# Mutations in a minibinder against an Arcicella RES domain-containing protein

The target is a RES domain-containing protein from Arcicella.

Target sequence: MDVFRISKFKRARDLSGFGASLKGQRWNRRGTSLLYTASHRSLALLEVLVHIGEYYPEDDYAIITLDIPEHQVTILDSSILPKDWAKIFDAGVLASFTDHWLKKEQSIAFEVPSAIVPQETNYLINPLHPDFQDVKIKNIEKFTFDERFFKDVID

Starting binder sequence: QESEEQKKLIKKLIETIRRMEENNNPADYKEFQKLFMAFEDRGYEELLDNLADMYADDDEEFEEFLEEQ

Predicted complex (target, then binder):
């Protein structure tokens, strides 16, 4: 199945999840590597836009298409999530659901709801999974943001 | 200023990060996790924050930082 990621072009081939491990993210504790991907290209765009400031970024960006084995996806039961979970930024609250999945090494990917569009899903990929070599880069393309997302440069 | 222990751990962490970026070897990911925990246990979290910011913002600055260690 296809999943999508937007990143700086120079890191387009980096599947290590290293960036997420440095400070922790919504679903992983600091020190734990996860590769964050989205179910759609449009969702991948929304996920990166919330982190890019007010101005058009100077770096070149890429959109990456990855193929993951469909039988290697575990679906989080979203009914067990706390109320207003999308507003939770406390380290470890959401990561606890991911930790259980990581410890079992049952699958390559963990399907979780998007905090931006909760009716859609993101895929957390475990780079330490024994079958991680089955995750393939299908495509890397230069990605250009629409300028209307950003403020104009002053003078 | 950094101690000799800090400098050795930073250098080992940086070398591990470089290998992780070049390949997807699970042993390197596990080594990174061990080194990360060692930094946290010693209270070196500010160094990790600085590395995170450099990695996110500028590869050239990050490479220069690595060479200075």
């Amino acid at each position: 199945m296809d999943v999508f990621r937007i990143s700086k072009f120079k890191r387009a081939r980096d599947l290590s999840g290293f960036g997420a491990s440095l400070k922790g993210q919504r679903w992983n504790r600091r020190g734990t590597s996860l590769l964050y991907t989205a179910s759609h290209r449009s969702l991948a765009l929304l996920e990166v836009l919330v982190h890019i400031g007010e101005y058009y970024p100077e770096d070149d960006y890429a959109i990456i298409t990855l193929d993951i084995p469909e039988h290697q996806v575990t679906i989080l039961d979203s009914s067990i999530l706390p109320k207003d979970w999308a507003k939770i930024f406390d380290a470890g609250v959401l990561a606890s659901f991911t930790d259980h999945w990581l410890k079992k090494e049952q699958s390559i990917a963990f399907e979780v709801p998007s905090a931006i569009v909760p009716q859609e899903t993101n895929y957390l990929i475990n780079p330490l999974h024994p079958d991680f070599q089955d995750v393939k880069i299908k495509n890397i393309e230069k990605f250009t943001f629409d300028e209307r997302f950003f403020k104009d440069v002053i003078d | 200023q950094e101690s000799e222990e800090q400098k050795k751990l930073i250098k080992k962490l940086i070398e591990t990060i470089r290998r992780m970026e070049e390949n997807n070897n699970p042993a390197d990911y596990k080594e990174f996790q061990k080194l990360f925990m060692a930094f946290e246990d010693r209270g070196y979290e500010e160094l990790l924050d600085n590395l995170a910011d450099m990695y996110a913002d500028d590869d050239e600055e990050f490479e220069e930082f690595l060479e200075e260690q």

All structures, and all gains, losses and ties in binding, are computed rather than measured.

## Step 1: aspartate 53 to serine, tyrosine 55 to histidine

Should the binder carry Ser53 and His55, its affinity for the target is predicted to hold steady. The mutations remove a charge and shrink an aromatic side chain in helix 3. Neither version can be placed reliably on the target, so contacts offer no explanation. The starting design remains the running best.

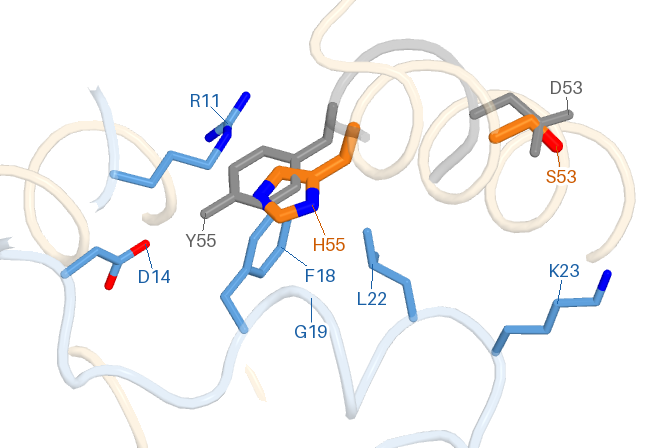
Tyrosine 55 to histidine and aspartate 53 to serine, with old side chains gray, new ones orange, and target residues, including Arg11, Asp14 and Lys23, blue. Each close-up shows one of several predicted models, with close polar atoms joined by dashes; the text goes by what most predictions agree on, which may be fewer bonds.

## Step 2: glutamate 45 to tryptophan, aspartate 58 to tyrosine

Carrying Trp45 and Tyr58, the modelled complex appears about as stable as the running best. Exchanging acids for large aromatics in helix 3 and the following loop still leaves the binder without a defined binding mode. Neither mutation is kept.

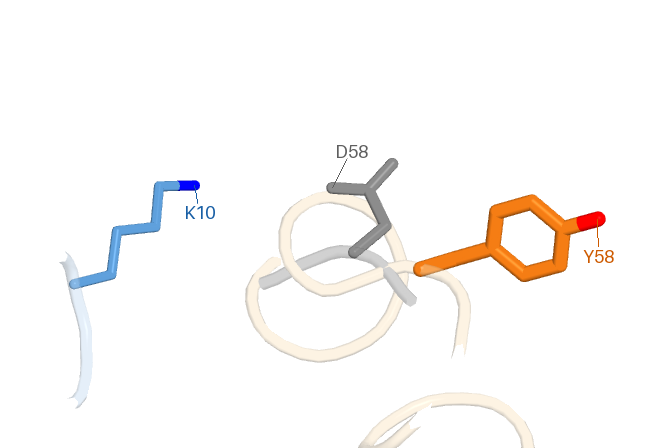
Aspartate 58 to tyrosine, shown with target Lys10.

## Step 3: lysine 30 to arginine, phenylalanine 36 to valine

When Arg30 and Val36 are introduced into binder helix 2, the predicted complex is tighter. The binder now adopts a credible position, with Val36 resting against Arg30 and Gly31 of a target loop. The binder's own Arg30 makes no consistent contact. A smaller side chain at 36 may let the helix approach this loop, although the mutations are not tested apart. Both are carried forward.

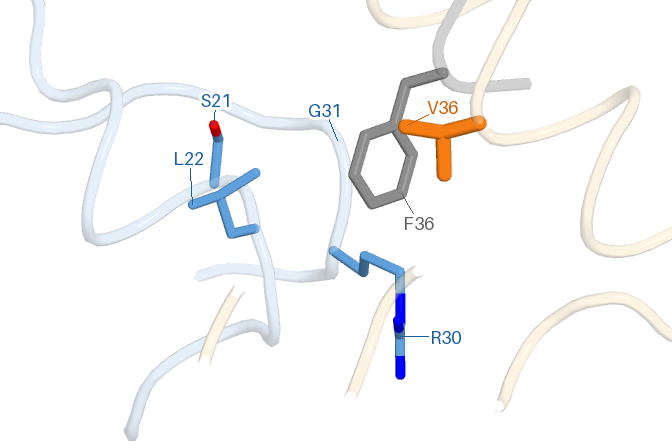
Phenylalanine 36 to valine, with target Ser21, Leu22, Arg30 and Gly31.

## Step 4: glutamine 33 to threonine

With Thr33 under evaluation, the design is expected to bind about as tightly as the running best. Like glutamine, threonine at this helix 2 position lies against target Gly31 and hydrogen-bonds to its backbone, which may explain the tie. Elsewhere, binder Asp59 trades its salt bridge with target Lys10 for packing against Lys8, and binder Tyr55 loses a hydrogen bond to target Arg11. Gln33 stays.

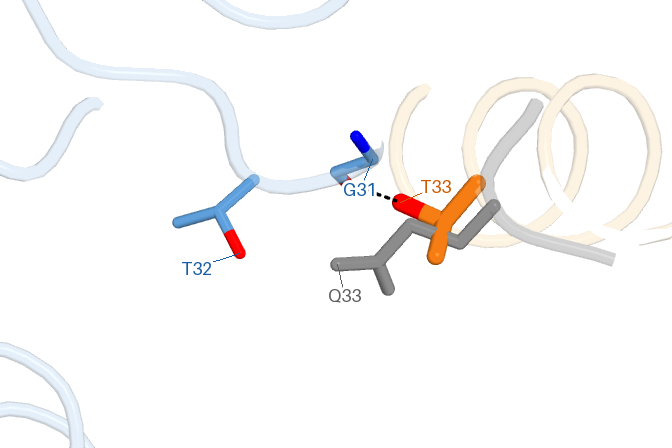
Glutamine 33 to threonine, with target Gly31 and Thr32.

## Step 5: leucine 48 to glutamate

Judged against the running best, Glu48 confers greatly diminished predicted binding. Leu48, in binder helix 3, sits against target Arg30, whereas the mutant has no reliable placement. Although glutamate could in principle pair with arginine, this site seems to need nonpolar packing, and burying a carboxylate is probably costly. Leu48 is retained.

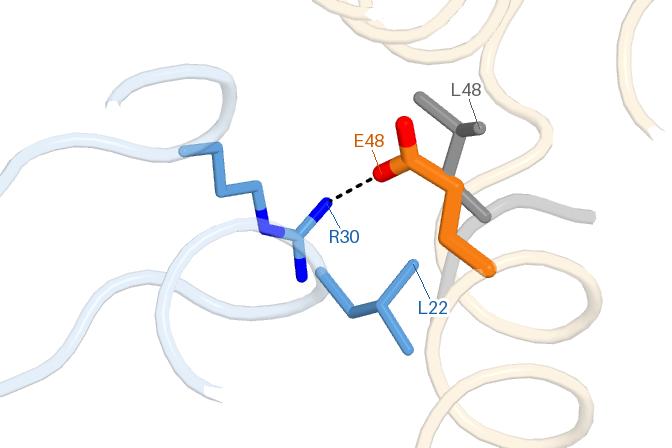
Leucine 48 to glutamate, with target Leu22 and Arg30.

## Step 6: glutamate 21 to leucine

Should the binder carry Leu21, its affinity is predicted to rise. The helix 1 glutamate has no lasting contact with the target, while leucine reaches target Phe18. Covering this aromatic ring with a nonpolar side chain plausibly supplies the gain, and the mutation joins the running best.

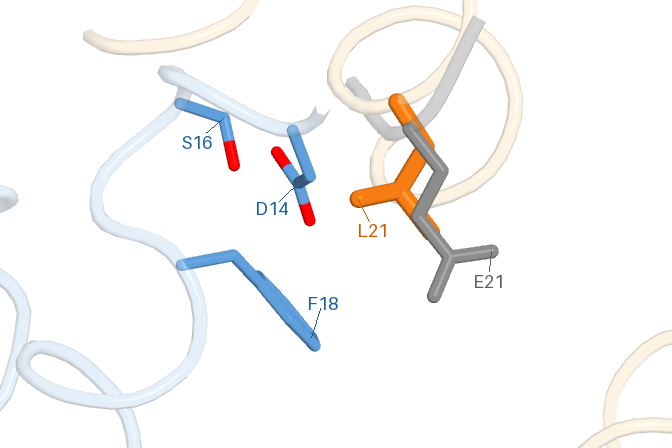
Glutamate 21 to leucine, with target Asp14, Ser16 and Phe18.

## Step 7: alanine 52 to valine, tyrosine 55 to arginine

Carrying Val52 and Arg55, the modelled complex appears less stable than the running best. In binder helix 3, Ala52 fits against target Leu22 and Lys23. Binder Tyr55 hydrogen-bonds to target Arg11 and Asp14 and lies against Arg11, Phe18, Gly19 and Leu22.

The mutant no longer docks convincingly. Arginine removes the ring and would bring positive charge near target Arg11, while branched valine suits a helix less well than alanine. Either could contribute, and both are discarded.

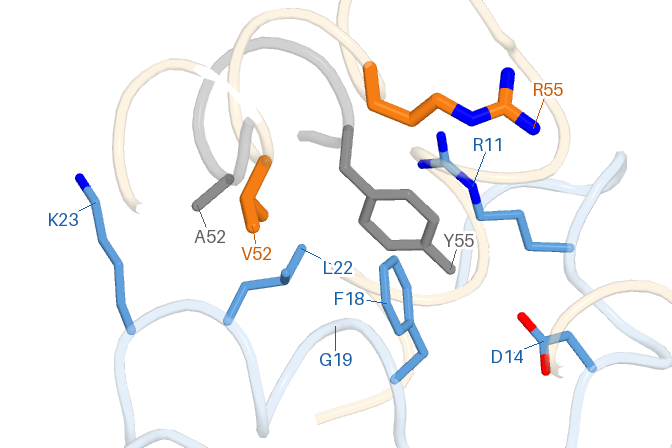
Tyrosine 55 to arginine and alanine 52 to valine, laid onto the earlier design's pose, with target Arg11, Asp14, Leu22 and Lys23.

## Step 8: phenylalanine 32 to histidine

When His32 is introduced, predicted binding is essentially no different. Phe32, in binder helix 2, contacts target Phe18, Leu22 and Gly31. Histidine keeps the Phe18 contact and adds a hydrogen bond to target Ser21, perhaps offsetting the lost packing. Binder Glu45 also meets target Arg30, while binder Tyr55 gives up a hydrogen bond to target Arg11 and its contact with Leu22. The mutation is not adopted.

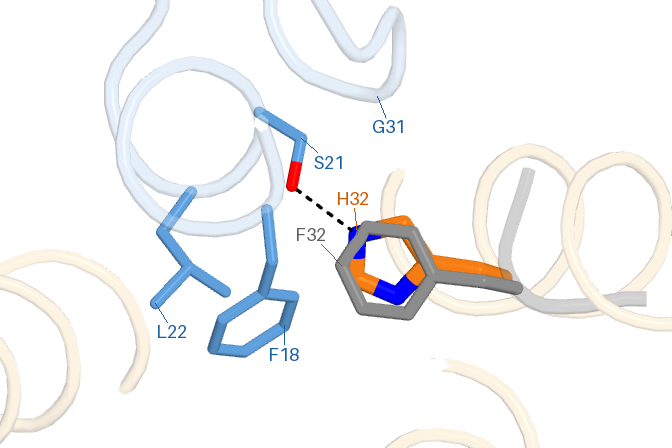
Phenylalanine 32 to histidine, with target Phe18, Ser21, Leu22 and Gly31.

## Step 9: asparagine 24 to glutamine, tyrosine 29 to isoleucine

Gln24 and Ile29 are evaluated together, and the result is predicted to be a far tighter binder than the running best. Asn24, in a binder loop, only grazes target Ser16 and Phe132. Glutamine, longer by a methylene, hydrogen-bonds to the backbone of target Arg13 and Leu15 and rests against Asp14.

In helix 2, Ile29 preserves the tyrosine's packing against target Ser16 and Leu128, but not its hydrogen bond to the Ser16 backbone or its contacts with Ser33 and Pro127. Binder Arg30 replaces Pro26 against target Leu128, binder Gln33 gains a hydrogen bond to target Ser33, and binder Tyr55 sheds some contacts. The longer amide may anchor the loop while the smaller isoleucine lets the helix settle, but their shares are unresolved. Both are carried forward.

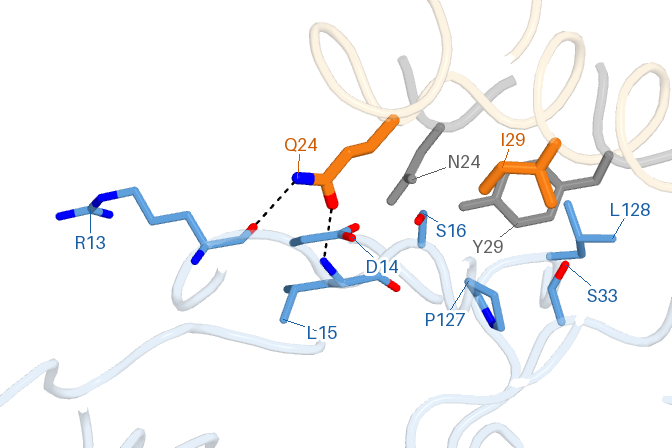
Tyrosine 29 to isoleucine and asparagine 24 to glutamine, with target Arg13, Asp14, Leu15, Ser16 and Leu128.

## Step 10: glutamate 40 to alanine, aspartate 58 to serine

Judged against the running best, Ala40 and Ser58 confer improved predicted binding. Binder helix 2 loses the salt bridge from Glu40 to target Arg30, which alanine scarcely reaches. In the loop after helix 3, Ser58 brushes target Lys8 and Asp59, where aspartate has no stable partner. Binder Leu21 gains contact with target Asp14, and binder Asp59 meets target Asp59, hydrogen-bonding through its own backbone.

The mutated residues' contacts do not readily explain the gain, though less negative charge near target Asp59 may help. Both mutations are kept.

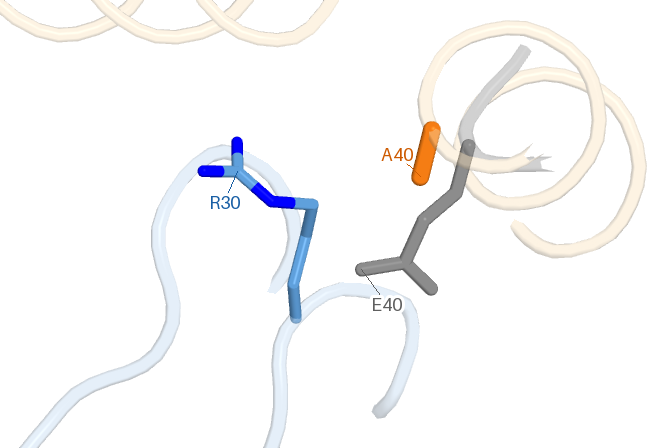
Glutamate 40 to alanine, with target Arg30.

## Step 11: methionine 37 to arginine, methionine 54 to tyrosine

Should the binder carry Arg37 and Tyr54, its affinity is expected to stay about level. Met37, in helix 2, lightly touches target Arg30 and Gly31, whereas arginine lies against Gly31 and hydrogen-bonds to its backbone. Position 54, in helix 3, engages the target in neither form. Binder Gln33 shifts its hydrogen bond to the backbone of target Ser33, and binder Leu21 leaves target Asp14, so gains and losses may cancel. The running best is unchanged.

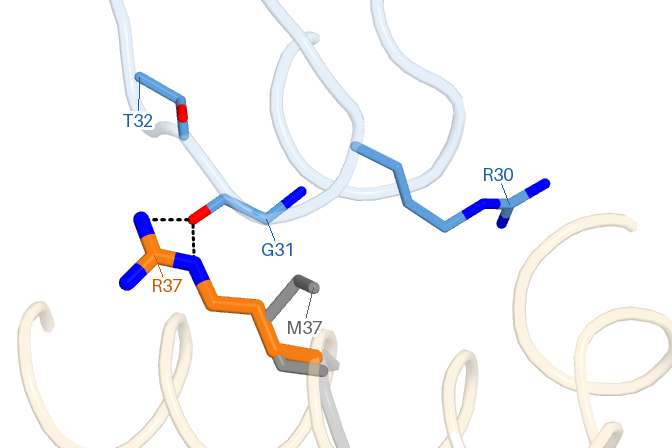
Methionine 37 to arginine, with target Arg30, Gly31 and Thr32.

## Step 12: isoleucine 10 to valine, methionine 20 to isoleucine, phenylalanine 32 to glycine

Carrying Val10, Ile20 and Gly32, the modelled complex appears more stable than the running best. In binder helix 1, position 10 stays off the interface, and Ile20 keeps the methionine's contact with target Phe18 but not Ser16. Gly32 gives up the ring's packing against target Phe18, Ser21 and Leu22, leaving only a glancing contact with Phe18.

Binder Leu13 now reaches target Phe18, binder Leu21 moves from that ring to target Arg11, and binder Gln24 adds packing against target Leu15. Binder Leu51 and Asp53 lose their respective partners, target Leu22 and Lys23. Removing bulk may let helix 1 close around Phe18, but no mutation can be credited alone. All three are carried forward.

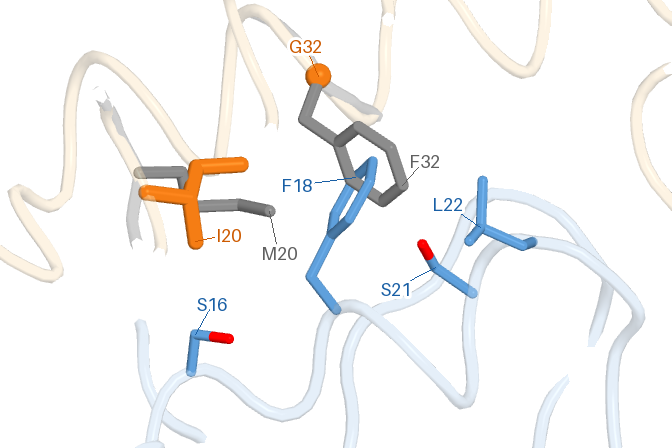
Phenylalanine 32 to glycine and methionine 20 to isoleucine, with target Ser16, Phe18, Ser21 and Leu22.

## Step 13: alanine 52 to glutamate, tyrosine 55 to phenylalanine

When Glu52 and Phe55 are introduced, the predicted complex is weaker. Glu52 preserves the alanine's contacts with target Leu22 and Lys23, and binder Asp53 regains its salt bridge to Lys23. Phe55 still bonds through its backbone to target Arg11 but, lacking a hydroxyl, loses the hydrogen bond to target Asp14. Its contact with Leu22 also disappears. These losses make position 55 the likelier cause, and neither mutation is kept.

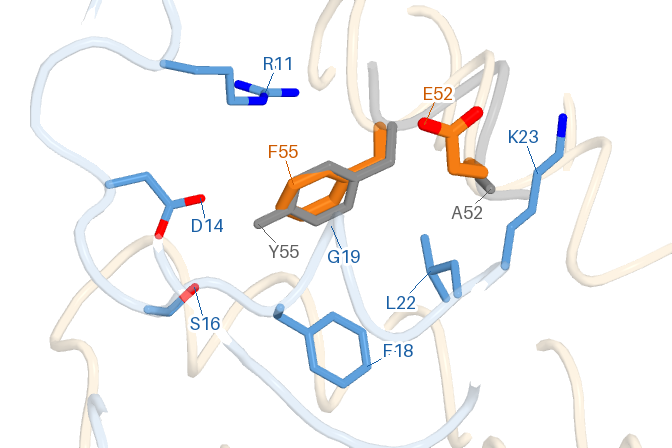
Tyrosine 55 to phenylalanine and alanine 52 to glutamate, with target Arg11, Asp14, Gly19, Leu22 and Lys23.

## Step 14: aspartate 49 to leucine, tyrosine 55 to lysine

With Leu49 and Lys55 under evaluation, the design is predicted to be a looser binder than the running best. Leu49, in helix 3, still touches target Lys23 but cannot reproduce the aspartate's salt bridge to target Arg30. Lys55 loses the tyrosine's hydrogen bonds and packing and merely skims target Lys8. Neighbouring contacts rearrange, including a new hydrogen bond from the backbone of binder Ala56 to target Arg11, apparently without compensating. Either loss could matter, and both mutations are dropped.

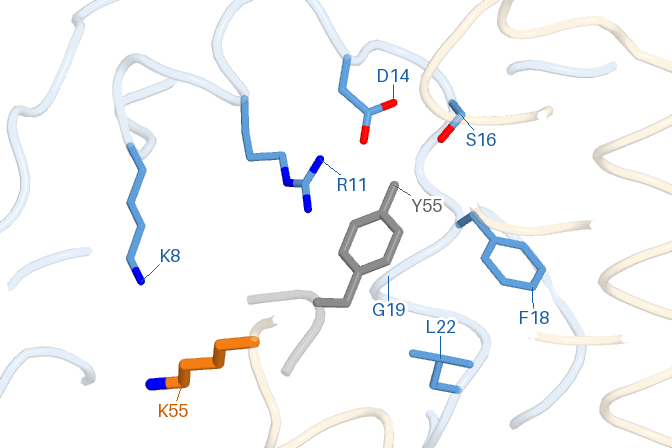
Tyrosine 55 to lysine, with target Lys8, Arg11, Asp14, Gly19 and Leu22.

## Step 15: glutamine 33 to glutamate, alanine 52 to glutamate, aspartate 57 to asparagine

Judged against the running best, Glu33, Glu52 and Asn57 confer no clear change in predicted binding. Glu33 reproduces the glutamine's packing against target Gly31 and hydrogen bonds to target Ser33, and Glu52 stays against target Leu22 and Lys23. At the end of helix 3, Asn57 replaces a salt bridge and backbone hydrogen bond to target Lys8 with a side-chain hydrogen bond. Binder Tyr55 gains contact with target Phe18. Each mutated site keeps its partners, which probably explains the tie, and none of the mutations is adopted.

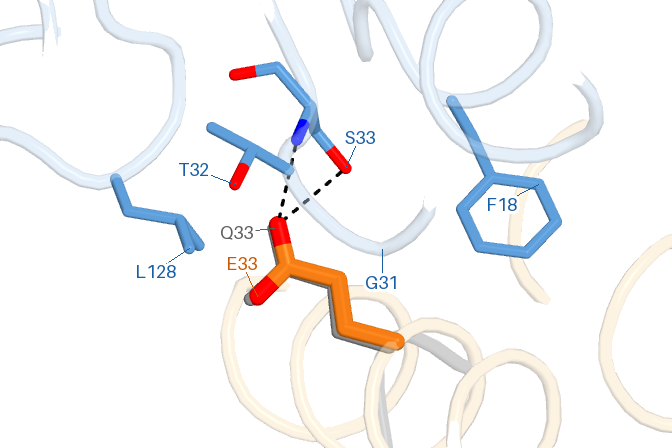
Glutamine 33 to glutamate, with target Gly31, Thr32 and Ser33.

## Step 16: glutamine 24 to isoleucine, glutamine 33 to leucine

Should the binder carry Ile24 and Leu33, its affinity is predicted to fall sharply. Binder Gln24 hydrogen-bonds to the target backbone at Arg13 and Leu15, and binder Gln33 to the backbone and side chain of target Ser33. Aliphatic side chains cannot make these bonds, and the mutant has no dependable binding mode. At least one of these target loops thus seems to need a polar partner. Both glutamines stay.

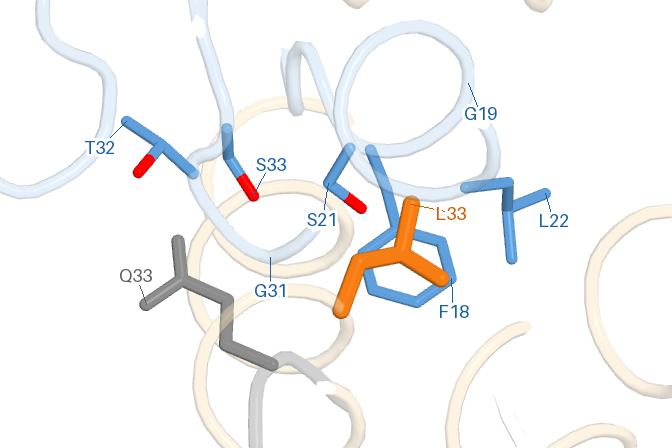
Glutamine 33 to leucine, laid onto the earlier design's pose, with target Phe18, Gly31, Thr32 and Ser33.

## Step 17: glutamine 33 to glutamate, aspartate 57 to asparagine

Carrying Glu33 and Asn57, the modelled complex appears about as stable as the running best. Glu33 again engages target Gly31 and Ser33, and Asn57 hydrogen-bonds to target Lys8. This variant differs from that of step 15 only at binder position 52, suggesting that glutamate there is roughly neutral and that the decline in step 13 stems from replacing Tyr55. Neither mutation is kept.

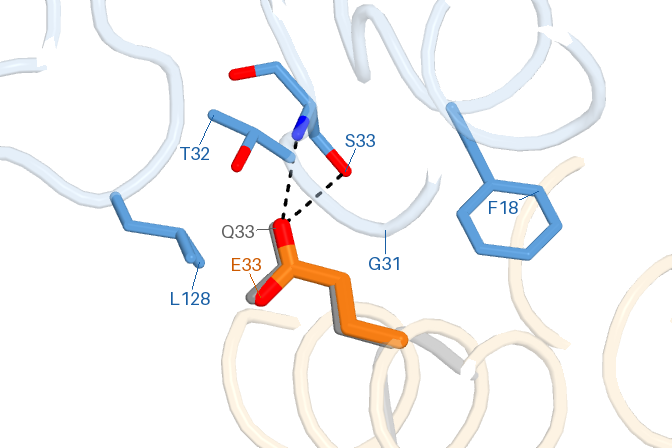
Glutamine 33 to glutamate, with target Phe18, Gly31, Ser33 and Leu128.

## The final design

The best design is that of step 12, which accumulates the mutations of steps 3, 6, 9, 10 and 12. It has a confidently modelled interface and is predicted to bind far better than the starting design.

Final binder sequence: QESEEQKKLVKKLIETIRRILENQNPADIREGQKLVMAFADRGYEELLDNLADMYADSDEEFEEFLEEQ

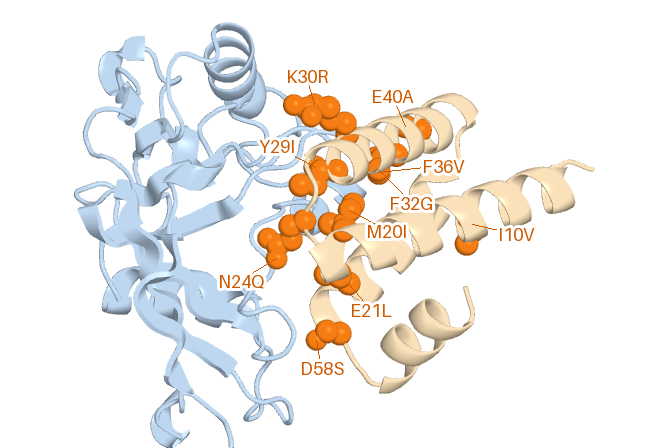
The whole final complex, with the target pale blue, the binder pale orange, and side chains that differ from the start as orange spheres.

## What this target wants from a binder

The predictions favor aliphatic packing around the target helix bearing Phe18 and Leu22. Binder Leu13, Ile17, Ile20 and Val36 cover Phe18, while Leu48 and Ala52 meet Leu22. Binder Leu21 extends the packing to target Arg11 and Asp14, and binder Ile29 to target Ser16 and Leu128. Large rings appear unnecessary at binder positions 29, 32 and 36, although each is reduced to its final size alongside other mutations.

Along the target's loops, the predictions favor hydrogen-bonding side chains: glutamine at binder position 24 for the backbone of target Arg13 and Leu15, a polar residue such as glutamine or glutamate at 33 for target Ser33, and tyrosine at 55, which combines ring packing with a bond to target Asp14. Binder Asp49, Asp57 and Glu63 pair with target Arg30, Lys8 and Arg11, respectively, though not every salt bridge is needed, as those from positions 40 and 57 appear dispensable.

The changes to avoid, according to the predictions, are placing glutamate at binder position 48, replacing Tyr55 even with phenylalanine, and making positions 24 and 33 nonpolar together.